The target is a MerR family transcriptional regulator from Vibrio.

Target sequence: MFQIGELAKRCGVSTDTLRFYEKNALISPAGRSDSGYRLYDEENQKQVSFILKAKELGLSLEEIKELLDDSAAR

Starting binder sequence: GDEELAKAFKKYYDALNAKGFVKEYARLTGSPSSEEAVLNAYDDAVDIFDELEDYYKAGKKEEFDRLFNKNMKNGDPDLKRLLRVAREVILSQ

The two are predicted to dock like this:
Amino acid sequence: MFQIGELAKRCGVSTDTLRFYEKNALISPAGRSDSGYRLYDEENQKQVSFILKAKELGLSLEEIKELLDDSAAR
Amino acid sequence: GDEELAKAFKKYYDALNAKGFVKEYARLTGSPSSEEAVLNAYDDAVDIFDELEDYYKAGKKEEFDRLFNKNMKNGDPDLKRLLRVAREVILSQ
Repeated sequence: MFQIGELAKRCGVSTDTLRFYEKNALISPAGRSDSGYRLYDEENQKQVSFILKAKELGLSLEEIKELLDDSAAR
Repeated sequence: GDEELAKAFKKYYDALNAKGFVKEYARLTGSPSSEEAVLNAYDDAVDIFDELEDYYKAGKKEEFDRLFNKNMKNGDPDLKRLLRVAREVILSQ
């Protein structure tokens, strides 16, 4: 697992973008460190990559969230 | 001093604008730290702030103090400064 800075580097986005996604419930951290940092995993990386592709296709934030919720159920 | 930094912290936290905060931090403090170091300290401070605020709202004083003190013991100077500011923001609701 890794912190938000490493997730941002892996996905090619800013930490502001990732915090926006989290605030809008598109991603959730996989855990927290003992020092209180949010920790992310490879599933979070896949979710962010999916969001970026969906945005390129012109999907709204709400449409993306619905797709992510359906994917998580499966 | 740190009243202006506290206002900036809250402003840029609410706006989800870490890069804007980094520039304002340099202006307000004159810190010699790189923008990358300040960004890392800010991102750490934001995560810890969220947990401190949750403990505060839940009335969990021991957990709040333990988390704050843990990070004040071994953190870099920028993180420590930002955590003192974050604590002030929480306590001044």

All structures and effects on binding described here were computed, and none has been tested by experiment.

The first variant carried A18->I in helix 2 of the binder, where the alanine made a backbone hydrogen bond to the target's D16. It ranked far lower than the starting design, which remained the baseline, the best design so far. The complex could not be modeled with confidence. Isoleucine can form the same backbone bond, so the original contact did not explain the loss.

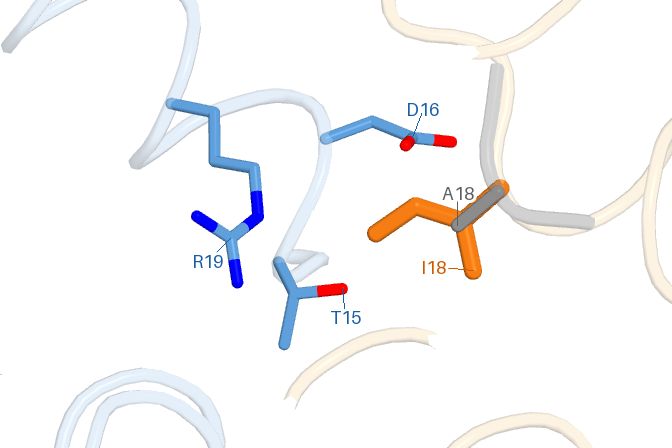
A18->I overlaid on the earlier design's pose, with the old side chain in gray, the new one in orange and target residues T15, D16 and R19 in blue. Only one of the repeated predictions is pictured each time, with dashes for its possible hydrogen bonds; a bond that most other predictions lack is treated as absent in the text.

A18->L replaced the same alanine, bonded to the target's D16, with leucine. Predicted affinity decreased sharply, and no reliable binding pose emerged. The starting interface may have been easy to unsettle, but there was no evidence of a specific clash.

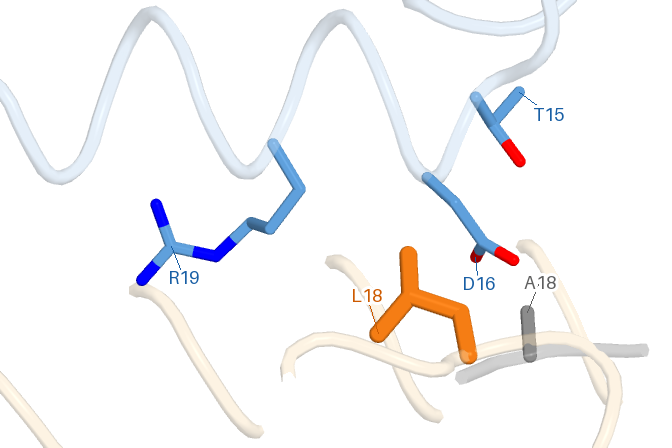
A18->L with target residues T15, D16 and R19.

The next variant combined D47->Y, L67->M and L79->V. Binder D47, in helix 3, formed salt bridges with the target's R19 and R38, made hydrogen bonds involving the backbone to R32 and R38, and packed against Y37 and R38. L67 in helix 4 only grazed the target's D34 to G36, as L79 in helix 5 did Y37. The variant ranked lower, and its placement was uncertain. Removing a negative charge from between two arginines was a plausible cause, although the three effects could not be separated.

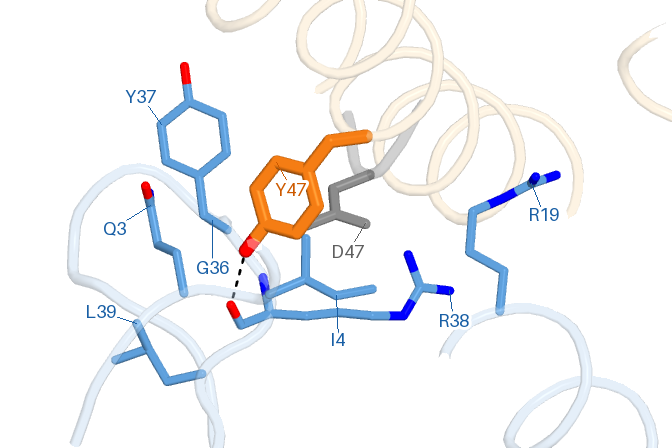
D47->Y with target residues including R19, Y37 and R38.

L16->Y, D47->T and K70->W were introduced together. The binder's loop residue L16 rested on the target's F20, D47 bridged R19 and R38, and K70 in helix 4 lay against D34 and hydrogen-bonded to its backbone. The combination was predicted to impair binding and gave no dependable pose. Threonine cannot form the aspartate's salt bridges, but either new aromatic residue could also have contributed.

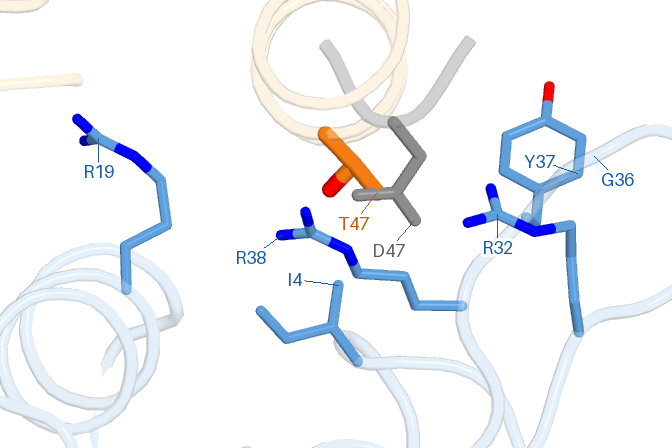
D47->T with target residues including R19, R32 and R38.

D43->F altered a helix 3 aspartate that packed against the target's I4 and T15, hydrogen-bonded to T15, and engaged R19 through a salt bridge and a backbone hydrogen bond. Predicted affinity fell steeply. The binder no longer had a well-defined position, probably because a bulky nonpolar ring could replace neither the charge nor the side-chain hydrogen bonding.

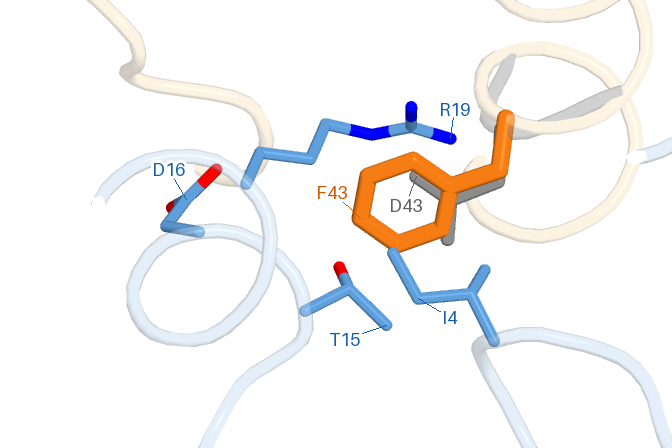
D43->F overlaid on the earlier design's pose, with target residues I4, T15, D16 and R19.

In helix 4, N71->L replaced an asparagine that hydrogen-bonded to the backbone of the target's S35. This variant ranked lower and lacked a trustworthy pose. Leucine is close to asparagine in size but has no polar group, suggesting that the amide mattered beside this target loop.

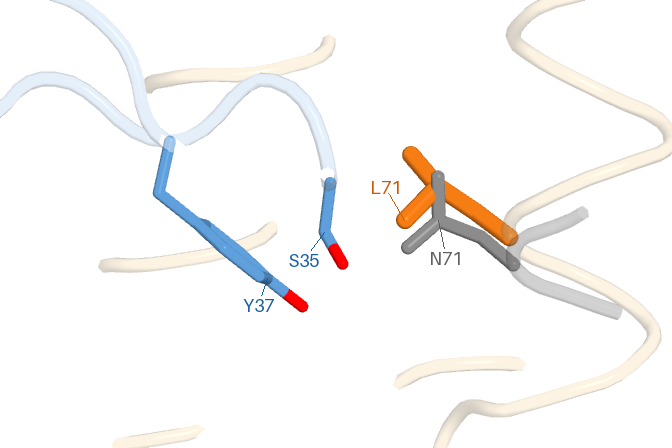
N71->L with target residues S35 and Y37.

A18->V placed a small branched side chain at the binder position bonded to the target's D16. The mutation was predicted to impair binding, and the arrangement of the complex was unresolved. Since valine retains the backbone groups, the cause was again unclear.

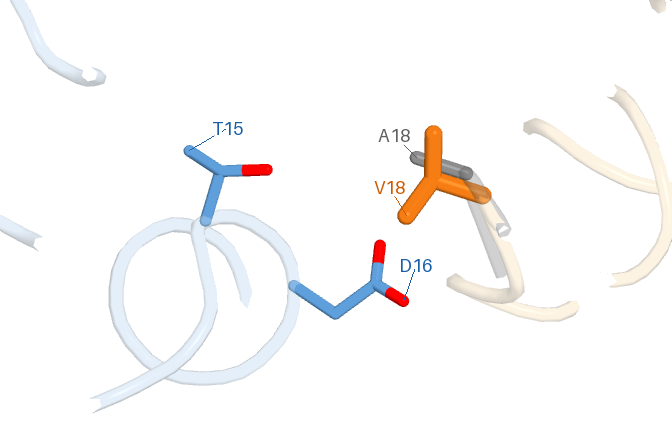
A18->V with target residues T15 and D16.

V46->A shortened a helix 3 side chain that packed against the target's R19. The result was a large decrease in predicted affinity, with no convincing pose. Arginine has a hydrocarbon stretch below its charged tip, and valine may have supported it in a way that alanine's single methyl group could not.

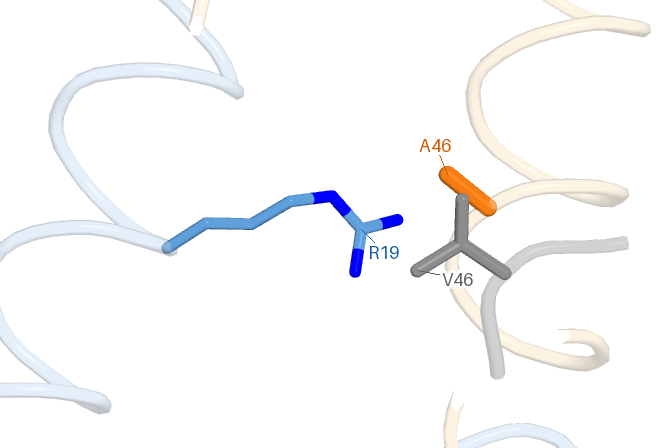
V46->A with target residue R19.

I48->T put a polar residue in helix 3 where isoleucine had packed against the target's Y37. The variant ranked far below the baseline and could not be placed reliably. Threonine preserves the branching of isoleucine, so its hydroxyl group was a likely liability beside the aromatic ring.

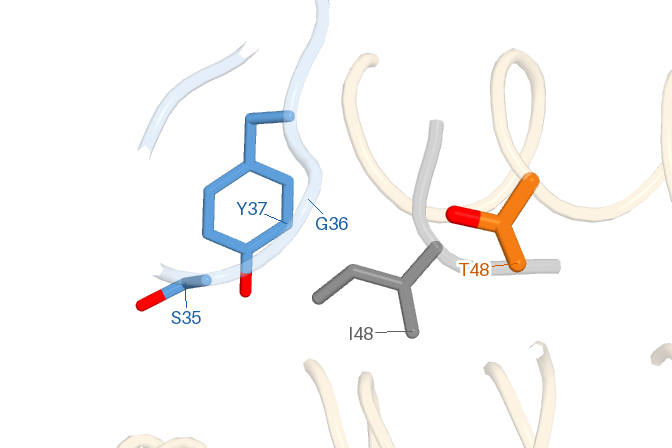
I48->T with target residues S35, G36 and Y37.

E51->L, also in helix 3, replaced a glutamate that packed against the target's R32 and formed a salt bridge with it. Predicted affinity increased greatly, and this variant became the baseline. L51 still lay against R32 and also reached G36. An exposed salt bridge often contributes little because both charges interact well with water, and covering the nonpolar part of the arginine was apparently worth more.

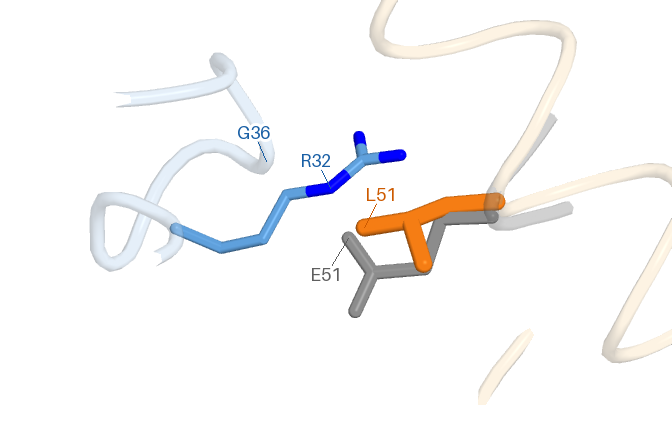
E51->L with target residues R32 and G36.

On the L51 baseline, D44->K reversed the charge of a helix 3 residue that hydrogen-bonded to the target's Q3 and touched Y37. The variant ranked higher, so K44 was carried forward with L51. Lysine lost the bond to Q3 but kept the packing on Y37. Its long chain may have fitted the ring better, or its charge may have eased repulsion near the binder's own D43 and D47.

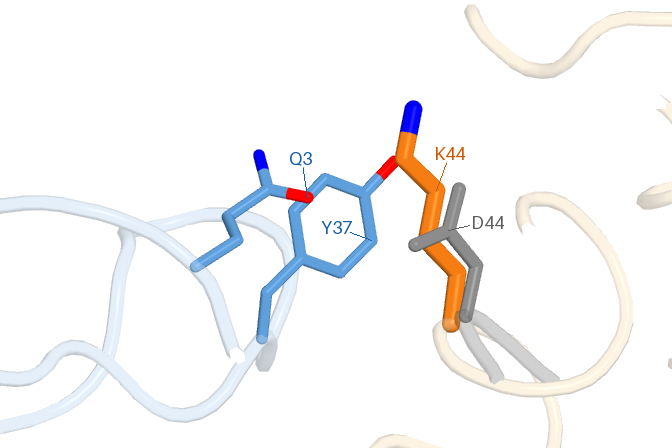
D44->K with target residues Q3 and Y37.

N71->Y exchanged the asparagine bonded to the target's S35 backbone for an aromatic residue. It was predicted to impair binding severely. Yet Y71 kept that hydrogen bond and packed against S35 and Y37, while binder I48 gained contact with G36. These contacts did not account for the loss. Taken with the leucine variant, the result suggested a preference for a side chain both compact and polar.

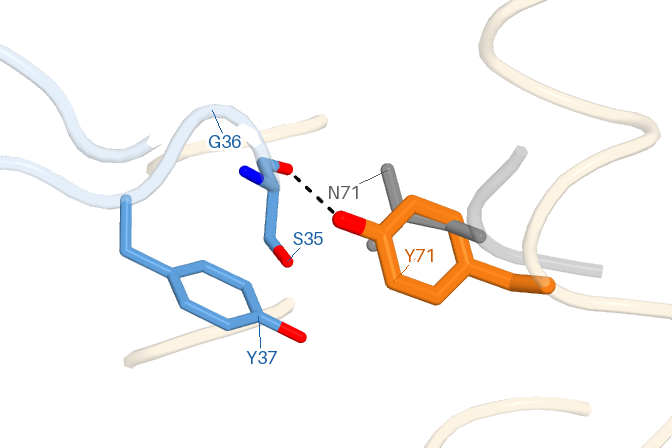
N71->Y with target residues S35, G36 and Y37.

L51->E restored glutamate where leucine packed against the target's R32 and G36, this time with K44 present. Predicted affinity decreased, and L51 was kept. The salt bridge to R32 returned and the G36 contact disappeared, supporting the inference that nonpolar packing served this site better than charge pairing.

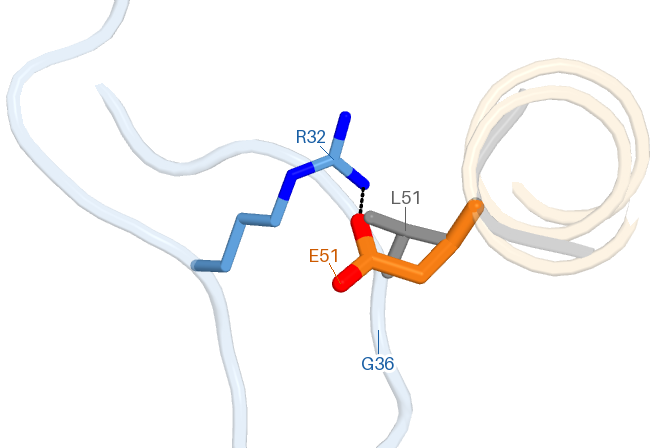
L51->E with target residues R32 and G36.

D47->E added one methylene group to the binder aspartate that bridged the target's R19 and R38. The variant ranked far lower, with no credible pose. Because this single mutation preserved the charge, it implied that geometry mattered: the longer side chain probably could not hold its carboxylate in the same place between the arginines.

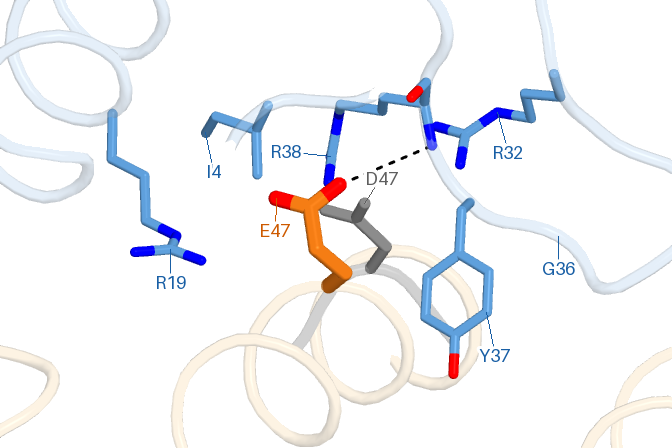
D47->E with target residues including R19, R32 and R38.

A18->I was then tested on the baseline containing K44 and L51, in which the alanine still made its backbone bond to the target's D16. Predicted affinity was essentially unchanged, and A18 was retained. Isoleucine preserved the bond and added packing against D16. The position could therefore hold a larger residue, and the earlier loss may have reflected a less secure interface elsewhere.

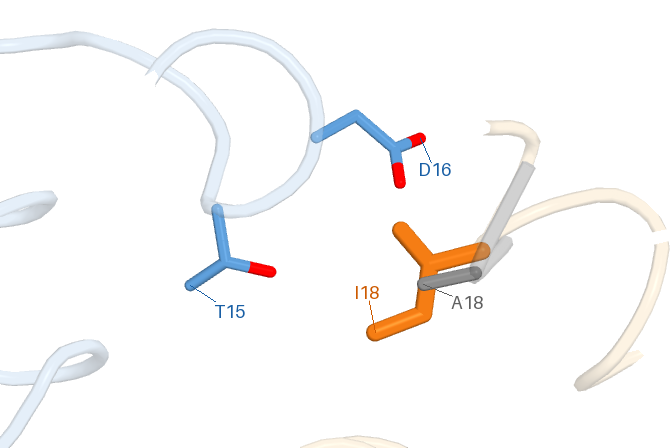
A18->I with target residues T15 and D16.

K44->V substituted a short, branched side chain for the binder lysine lying against the target's Y37. Predicted affinity dropped markedly. V44 still touched Y37, but binder I48 no longer did. Nonpolar character alone was evidently insufficient, and lysine's reach, charge or greater tendency to form a helix may have helped seat helix 3 against the ring.

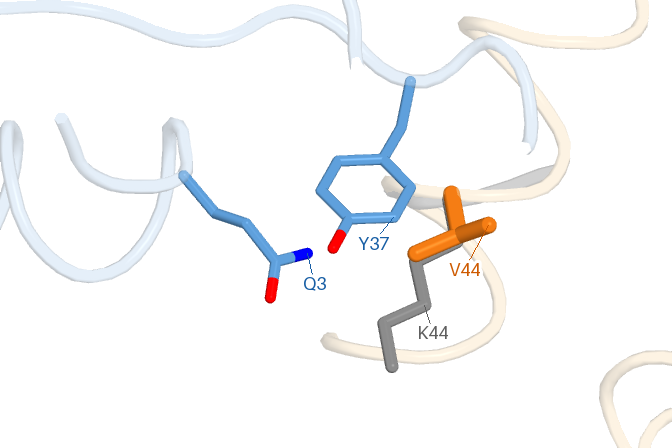
K44->V with target residues Q3 and Y37.

Another variant combined I48->V and Y56->L in helix 3 with K70->I in helix 4. In the baseline, I48 packed against the target's Y37, Y56 had no consistent target contact, and K70 rested on D34. The variant ranked higher, and all three mutations were kept. V48 maintained the Y37 contact, L56 still had no lasting contact, and I70 only brushed D34 and S35. Elsewhere, binder L16 gained packing on the target's R19, L67 gained packing on S35, and N71 formed a hydrogen bond to Y37, while L51 lost contact with G36. The interface may have settled into a better fit, but no single mutation could be credited.

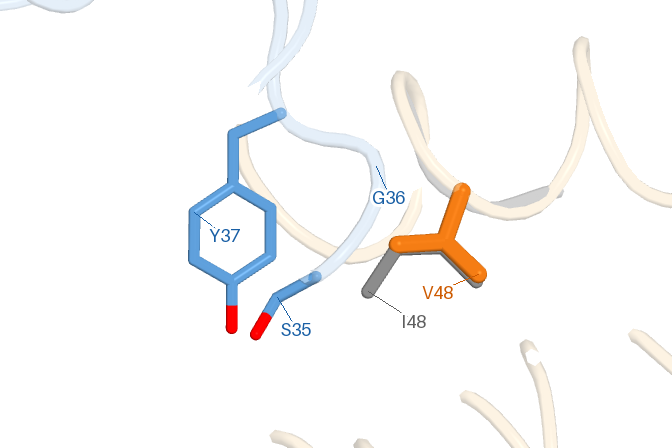
I48->V with target residues S35, G36 and Y37.

This last variant was the best overall. It carried D44->K, I48->V, E51->L, Y56->L and K70->I, ranked far higher than the starting design, and had a confidently predicted interface.

Final binder sequence: GDEELAKAFKKYYDALNAKGFVKEYARLTGSPSSEEAVLNAYDKAVDVFDLLEDYLKAGKKEEFDRLFNINMKNGDPDLKRLLRVAREVILSQ

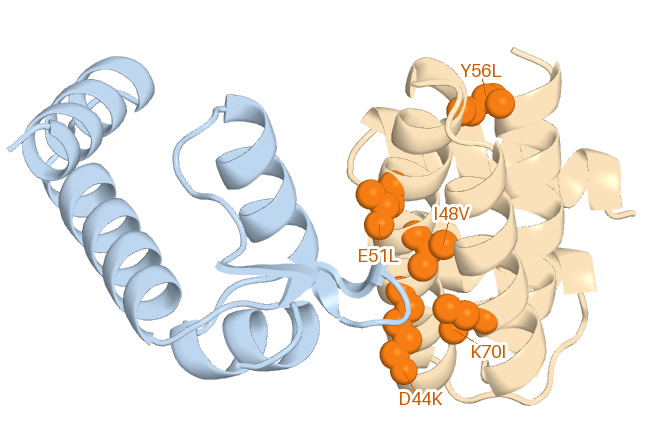
The final complex, with the target in pale blue, the binder in pale orange and side chains that differ from the start as orange spheres.

For this target, the predictions favor a binder whose helix 3 presents precisely placed acidic groups to R19 and R38. Binder D43 pairs with R19 and hydrogen-bonds to T15, while D47 bridges both arginines and is best kept as aspartate, even over glutamate. D50 and E36 add modeled salt bridges to the target's R38 and K9, although neither was varied.

Around these charges, the predictions favor hydrocarbon packing: valine at binder position 46 against the target's R19, leucine at 51 against R32, and lysine at 44 with isoleucine or valine at 48 against Y37. Binder L16, L67 and L79 add packing on the target's R19 and F20, S35 and Y37, respectively. Position 71 favors asparagine, which hydrogen-bonds to S35 and Y37, and alanine suffices at 18 for the backbone bond to D16.

The changes to avoid, according to these predictions, are replacing either central aspartate, shrinking V46, making position 48 polar, putting valine at 44, and placing leucine or tyrosine at 71. Nor does every target arginine call for an acidic partner, since at R32 the models prefer leucine to a salt bridge.